Engineer: The target is a DUF4440 domain-containing protein. The site spans a helix, a strand and nearby loops, and the binder is a nanobody.

Target: MREDATCHPTSITLTSDPAQHPAVFAAAFNSGDPAAVDQVYEPGGVLVPVPGQPVTGEERMQANARIQALGAPIEVRPRHVYVAGDIALLIVDWTIHGPGADGALVHVEGTATDVARRGADGRWRYVIDNPFGVAGGPQ

Starting binder: QLQLVESGGGLVQAGGSLRLSCTASGSVLFQGWFRQGPGKEREFVAYIYVSDSPAYYADSVKGRFTISRDNAKNTLYLQMNSLKSEDTAVYYCAALAVRPRNSYVWGKGTRVTVSS

A model of the two together, with the target as the first chain:
């Protein structure tokens, strides 16, 4: 019997194709397990949950967990992936949409400007996860 | 669309205090303050998460500014103490809307002028 929203293993299979890394993140996010999401970053990888405020480590995991706690799944749509050696710039449209943990509809969206790096194992991980990197200003 | 309504700006002498307010019309995950001084780029000031209230500050305002939120009123505050002329700016409220539309929303801003 399922215990919570998560019945999947906590481990995540990383990809050797940087264009597939956003889908790996989405699968980790949609598992509902913050530890799964944490696996898609380098240990020192940066998340920018609010423009201008990068976080790492435990703060990064907690920031992702707060968004996971909304209770709706993420969908990712890579727009551009630019690769130079072991570095990739990923421009990714994303949407979190659906009934949330409290039953009310959730809709959150943005366009990420992320950086991933190929590790010694040939697998890609985020160095910078910048989900609001193209956020506009006041009108 | 989520609406953010700022108030509390004004003219104040250096060393003085002001409190800014920003009321949100709907649910948000976090709210914060940004500012843009004359001829400068917009810069981060402070933000706070609604659910468990950790607060974060720019180094330039740490110890002088306090961000807080009244969740029952859906209102963000910025208490600004020991104001300096370099704090002169338009202060913008920003928030991540949870629903129904758009993720990151800005208010129209409230002007703070610090005279020496």
């Amino acid at each position: 019997m399922r215990e919570d929203a998560t019945c999947h293993p906590t481990s995540i299979t990383l990809t050797s194709d940087p264009a597939q890394h956003p889908a790996v993140f989405a699968a980790a996010f949609n598992s509902g397990d913050p530890a799964a999401v944490d696996q898609v970053y380098e240990p020192g990888g940066v998340l920018v949950p609010v423009p201008g405020q990068p976080v790492t480590g435990e703060e990064r995991m907690q920031a992702n967990a707060r968004i996971q706690a909304l209770g709706a799944p993420i969908e990712v749509r890579p727009r551009h992936v630019y690769v130079a050696g072991d570095i990739a710039l990923l421009i990714v449209d994303w949407t979190i949409h659906g009934p949330g943990a409290d039953g009310a509809l959730v809709h959150v969206e943005g366009t990420a400007t992320d950086v991933a790096r190929r590790g010694a194992d040939g697998r890609w991980r985020y160095v910078i996860d910048n989900p609001f990197g193209v956020a506009g200003g006041p009108q | 669309q989520l609406q953010l309504v700022e108030s509390g700006g004004g003219l104040v002498q250096a060393g003085g205090s002001l409190r800014l307010s920003c009321t949100a019309s709907g649910s948000v995950l976090f709210q914060g303050w940004f500012r843009q001084g004359p001829g400068k780029e917009r810069e981060f000031v402070a933000y706070i998460y609604v659910s468990d209230s950790p607060a974060y500050y720019a180094d330039s305002v740490k110890g002088r500014f306090t961000i807080s939120r009244d969740n029952a009123k859906n209102t963000l505050y910025l208490q600004m103490n020991s104001l300096k002329s370099e704090d002169t700016a338009v202060y913008y409220c920003a928030a991540l809307a949870v629903r129904p539309r758009n993720s990151y929303v800005w208010g129209k801003g409230t002007r703070v002028t610090v005279s020496s």

Analyst: All structures and binding effects here are computed, not measured. Numbering runs sequentially along each chain, without an antibody scheme.

Engineer: Binder Phe30 rests on target Val50, Tyr49 on target Arg66, and Tyr56 grazes target Glu59. Would binding suffer with Phe30Val/Tyr49Phe/Tyr56Phe?

Analyst: Yes, predicted binding suffers. No reliable pose emerges, so the smaller side chain and the lost hydroxyls all remain suspects.

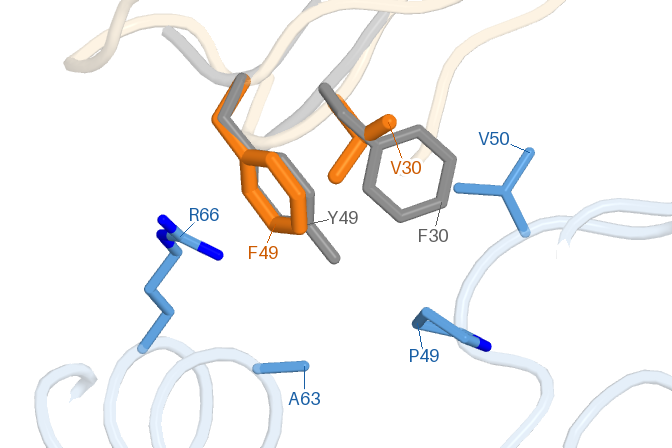
Tyr49Phe/Phe30Val is overlaid on the earlier pose near target Val50 and Arg66, with old side chains gray, new ones orange and target residues blue. Dashes in these pictures mark polar contacts in a single prediction; the text goes by what most predictions agree on, which may be fewer bonds.

Engineer: Does Tyr49Lys/Arg99Leu gain or lose affinity? Binder Tyr49 meets target Arg66, while binder Arg99 touches target Ala104 and Leu105, hydrogen-bonding to the latter's backbone.

Analyst: It loses predicted affinity. Its placement is uncertain, but lysine may repel the similarly charged target Arg66.

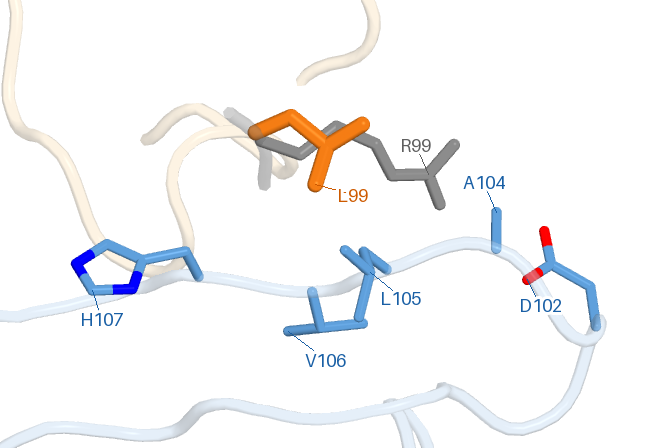
Arg99Leu is overlaid on the earlier pose beside target Ala104 and Leu105.

Engineer: What is the expected effect of Ala97Thr/Arg101His/Ser103Thr? Binder Ala97 and Arg101 skim the strand; Ser103 contacts target Val108 and Glu109, bonding to the latter's backbone.

Analyst: It is expected to diminish binding. Branched threonines might crowd the strand, though there is no dependable structure to check.

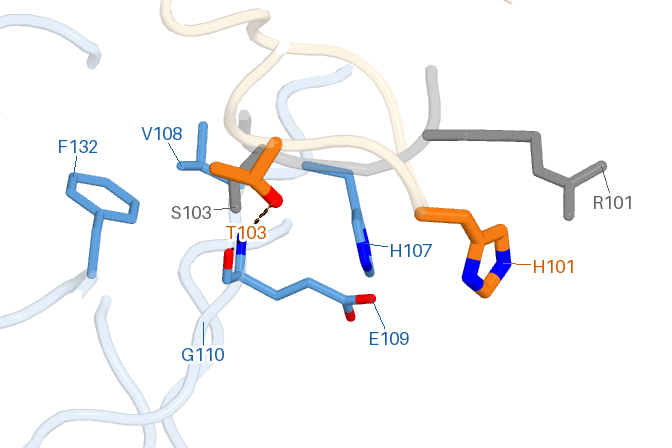
Ser103Thr/Arg101His appears beside target His107, Val108 and Glu109.

Engineer: Binder Leu96 sits against target Val108 and Phe132. Binder Val98 touches target Leu70 and Val106 and shares a backbone hydrogen bond with target His107. Is Leu96Val/Val98Trp better, worse or equivalent?

Analyst: Equivalent in the predictions, so the starting design stays. Binder Val96 keeps only target Phe132. Binder Trp98 retains the packing, while the bond to target His107 shifts to binder Arg99, which releases its earlier partners. The loop seems to adjust.

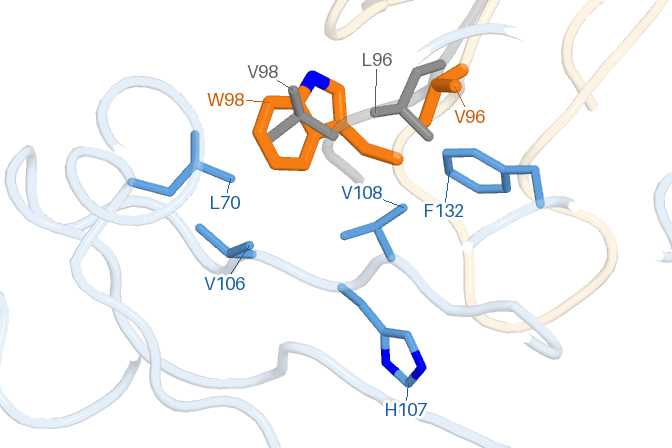
Val98Trp/Leu96Val is shown with target Leu70, Val106, Val108 and Phe132.

Engineer: How should Pro54Ala/Val98Ile compare with the start? Binder Pro54 brushes target Arg66, and binder Val98 has the contacts I just described.

Analyst: Predicted binding improves, making this the best design so far. Binder Ile98 keeps target Leu70 and the backbone bond, and binder Tyr56 settles against target Glu59, though some strand packing goes. Neither mutation can be credited alone.

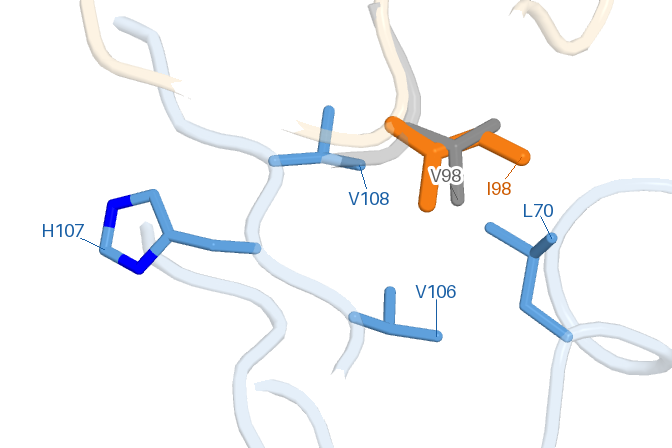
Val98Ile is shown with target Leu70, Val106 and His107.

Engineer: On that design, would Tyr49Arg/Tyr104Leu hurt binding? These tyrosines lie against target Arg66 and Pro51, respectively.

Analyst: Yes, modelled binding suffers badly, with no trustworthy pose. Repulsion from target Arg66 and the loss of aromatic surface are both plausible causes.

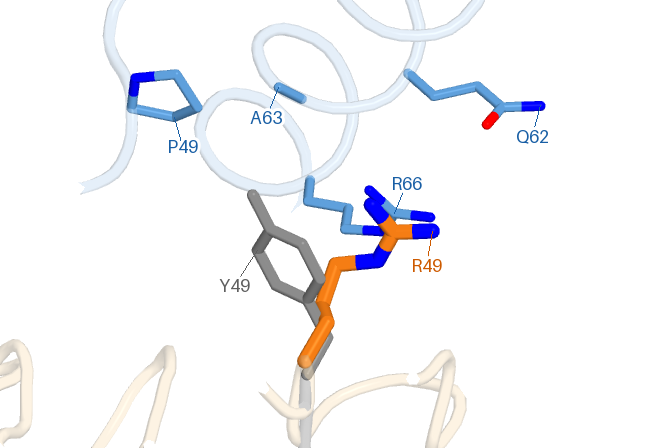
Tyr49Arg is overlaid on the earlier pose near target Ala63 and Arg66.

Engineer: Does Phe30Tyr/Leu96Gln/Arg101Leu gain or lose affinity? Binder Phe30 touches target Val50, Leu96 covers target Val108 and Phe132, and Arg101 grazes target Glu109.

Analyst: It loses computed affinity. Binder Tyr30 adds a hydrogen bond to target Pro49's backbone, but binder Gln96 loses target Val108. A polar amide probably suits that greasy patch poorly.

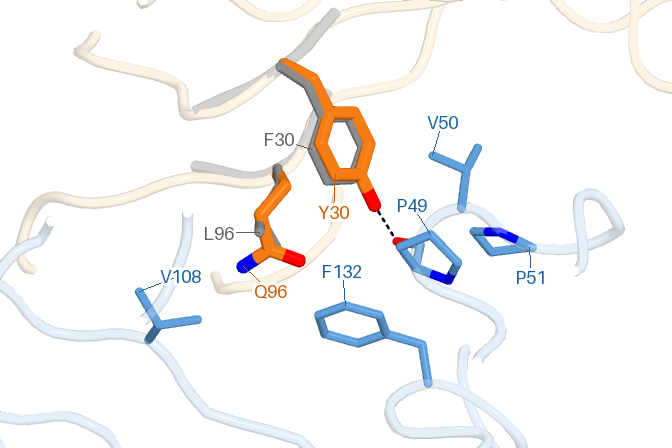
Phe30Tyr/Leu96Gln appears with target Pro49, Val50, Val108 and Phe132.

Engineer: What should Phe30Tyr do alone, changing just the ring on target Val50?

Analyst: It is expected to enhance binding and is carried forward. Tyrosine keeps that contact, adds packing on target Pro49 and bonds to its backbone, presumably through the hydroxyl. This points to Leu96Gln, Arg101Leu or both for the previous loss.

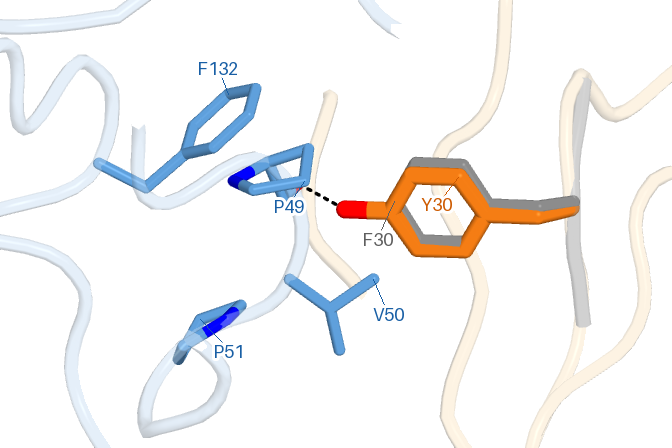
Phe30Tyr is shown beside target Pro49 and Val50.

Engineer: Binder Tyr56 now only skims target Glu59, Gln62 and Arg66. Is Tyr56Trp better, worse or equivalent?

Analyst: Equivalent, as modelled, so tyrosine stays. The larger ring also makes only glancing contact, suggesting a peripheral position.

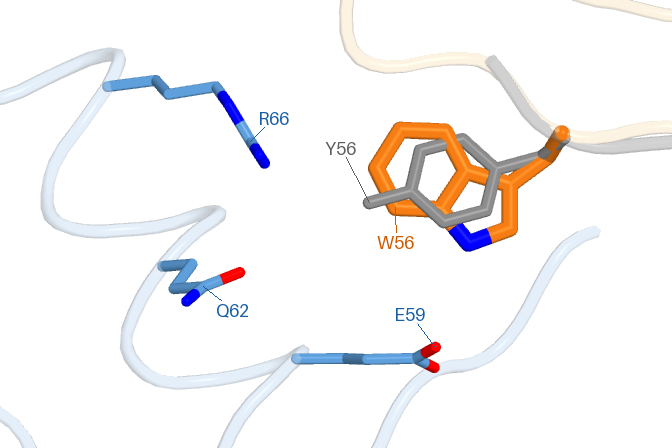
Tyr56Trp appears near target Glu59, Gln62 and Arg66.

Engineer: Give the expected outcome of Tyr49Ala, which removes the ring lying against target Arg66.

Analyst: Predicted binding falls below the best design so far. Alanine still touches the arginine, but binder Tyr30 loses its hydrogen bond, and binder Leu96 and Ser103 leave target Val108. Despite new contacts elsewhere, the ring may be needed to seat the binder.

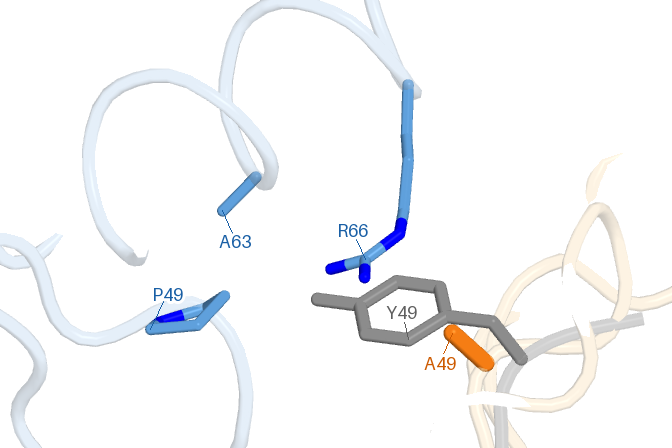
Tyr49Ala is shown with target Pro49, Ala63 and Arg66.

Engineer: Would Leu96Asp/Tyr104Thr weaken binding? The leucine contacts target Val108 and Phe132, the tyrosine target Pro51.

Analyst: Yes, predicted binding drops sharply, and no convincing pose results. Burying a charge against hydrophobic residues is probably costly, and losing the ring may contribute.

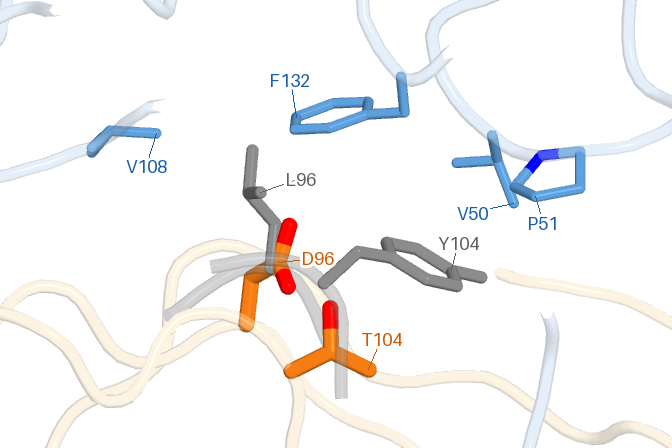
Tyr104Thr/Leu96Asp appears with target Pro51, Val108 and Phe132.

Engineer: Binder Asp52 forms a salt bridge with target Arg66. Does Asp52Asn gain or lose affinity?

Analyst: It loses a great deal of predicted affinity. Asparagine is similar in size but neutral, and hardly reaches the arginine, so the charge appears to be what matters.

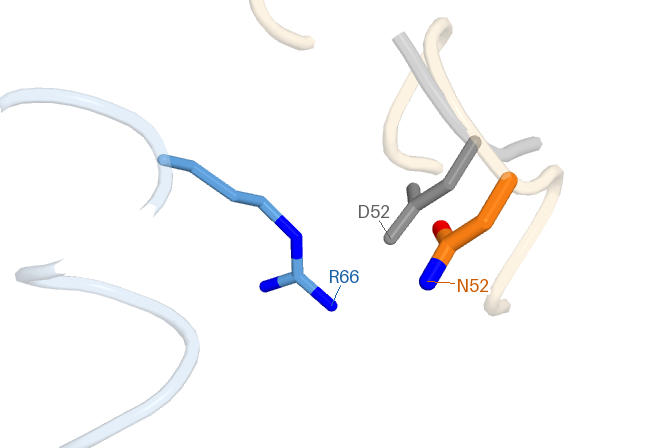
Asp52Asn is shown beside target Arg66.

Engineer: What effect is expected from Tyr30Ile/Asp52Trp? The tyrosine holds target Pro49 and Val50, and the aspartate makes that salt bridge.

Analyst: It is expected to diminish binding greatly. The pose is unresolved, but these side chains can supply neither the tyrosine's hydroxyl nor the negative charge.

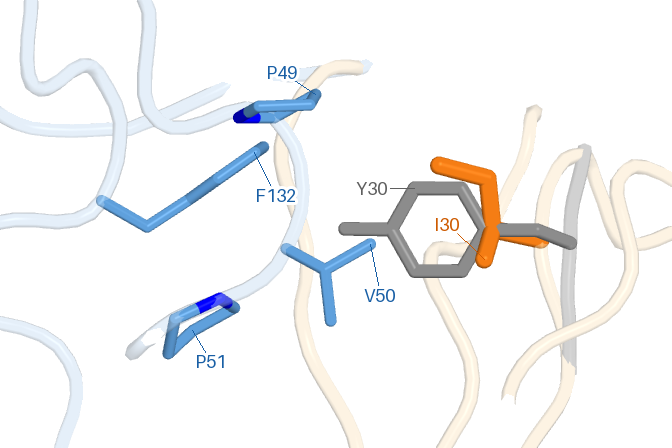
Tyr30Ile is overlaid on the earlier pose near target Pro49 and Val50.

Engineer: Binder Leu29 touches target Ile67 and Leu70. Binder Ile98 meets target Leu70, Val108 and the His107 backbone, while binder Arg101 brushes target Glu109. Is Leu29Phe/Ile98Val/Arg101Pro better, worse or equivalent?

Analyst: A better binder by prediction, and now the best design so far. Binder Phe29 extends its packing to target Arg66, and binder Val98 keeps the isoleucine's contacts. Binder Pro101 has no stable partner, but neighboring Pro100 gains target His107. Broader helix coverage or a stiffer loop could be responsible.

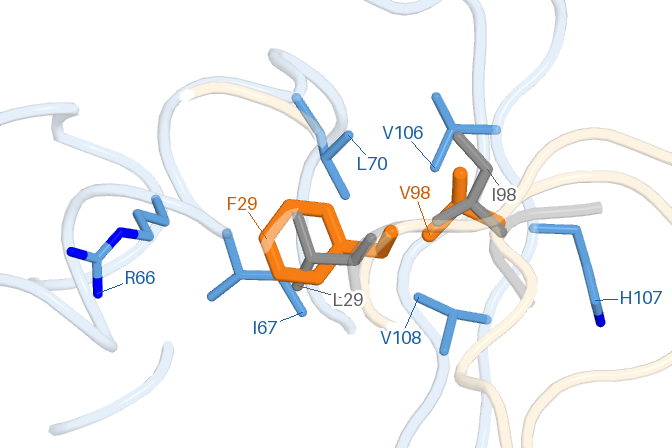
Ile98Val/Leu29Phe appears with target Arg66, Ile67, Leu70 and Val108.

Engineer: How should Tyr104Phe compare with that design? The tyrosine currently touches target Pro51 and Phe132.

Analyst: Predicted binding is comparable, so tyrosine stays. Phenylalanine keeps only target Pro51, suggesting that the hydroxyl and the other contact add little.

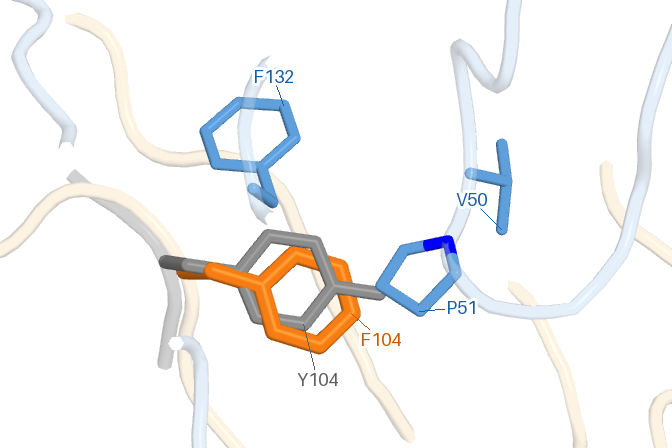
Tyr104Phe is shown near target Pro51 and Phe132.

Engineer: Binder Pro100 leans on target Leu105 and His107. Would binding suffer with Pro100Glu?

Analyst: No, computed binding actually improves, and the mutation is kept. Binder Glu100 makes a backbone hydrogen bond with target His107, against which binder Pro101 now rests. Proline lacks a backbone NH, so the gain may owe more to the backbone than to the acid.

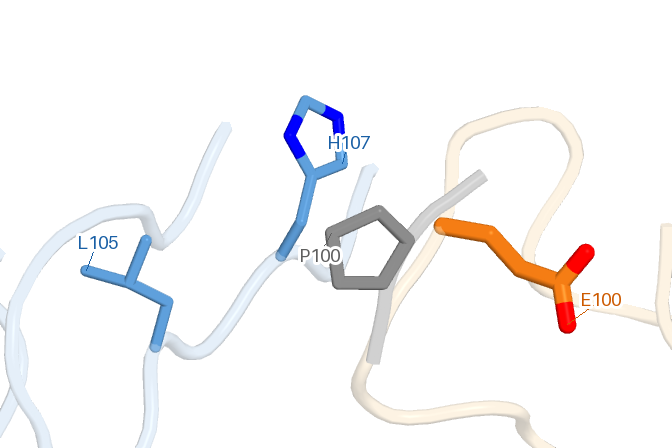
Pro100Glu appears beside target Leu105 and His107.

Engineer: Does Tyr47Trp/Leu96Ile gain or lose affinity? The tyrosine contacts target Val50 and Gln53, the leucine target Val108 and Phe132.

Analyst: It loses predicted affinity. Binder Trp47 reaches target Pro49, but binder Tyr30 stops packing there, and binder Ile96 misses target Val108. Competing rings or the altered branching might explain it.

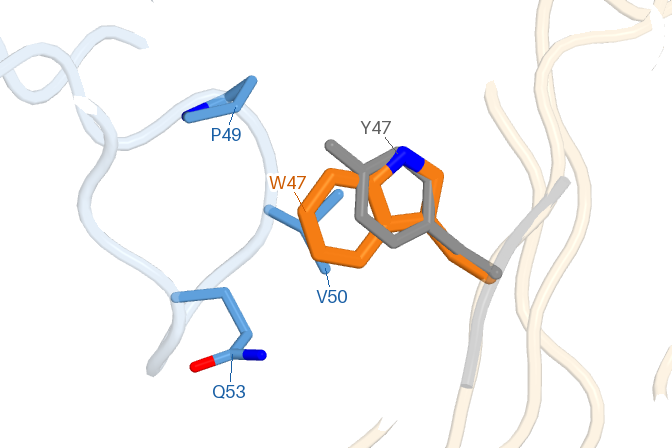
Tyr47Trp is shown with target Pro49, Val50 and Gln53.

Engineer: Which design ranks highest overall?

Analyst: The one carrying Leu29Phe/Phe30Tyr/Pro54Ala/Pro100Glu/Arg101Pro, with position 98 back at valine. It is predicted to bind far better than the start, with a confidently modelled interface.

Its sequence: QLQLVESGGGLVQAGGSLRLSCTASGSVFYQGWFRQGPGKEREFVAYIYVSDSAAYYADSVKGRFTISRDNAKNTLYLQMNSLKSEDTAVYYCAALAVREPNSYVWGKGTRVTVSS

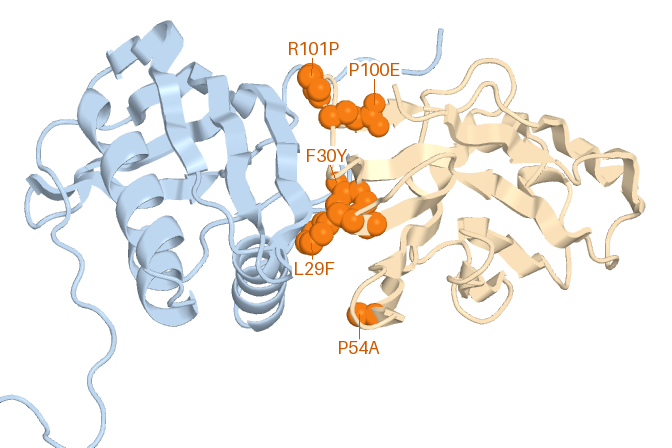
The whole complex shows the target pale blue and the binder pale orange, with side chains that differ from the start as orange spheres.

Engineer: What does this target want from a binder?

Analyst: At the helix, the predictions favor a negative charge at binder position 52 facing target Arg66, accompanied by binder Tyr49 and Phe29, although the latter's benefit is never isolated. At the loop around target Pro49, they favor binder Tyr30, which both packs and hydrogen-bonds.

Along the strand, they favor a binder loop whose backbone at positions 98 to 100 can pair with target His107, plus binder Leu96 spanning target Val108 and Phe132. Either tyrosine or phenylalanine serves at binder position 104. Binder Phe34, Phe44 and Trp106 also contact the target's loops, but no variant tests them.

The predictions argue against neutralizing binder Asp52 or shrinking binder Tyr49. Less directly, because those variants carry several mutations, they disfavor a positive charge at binder position 49, a nonaromatic residue at 30 or 104, and a polar or charged one at 96.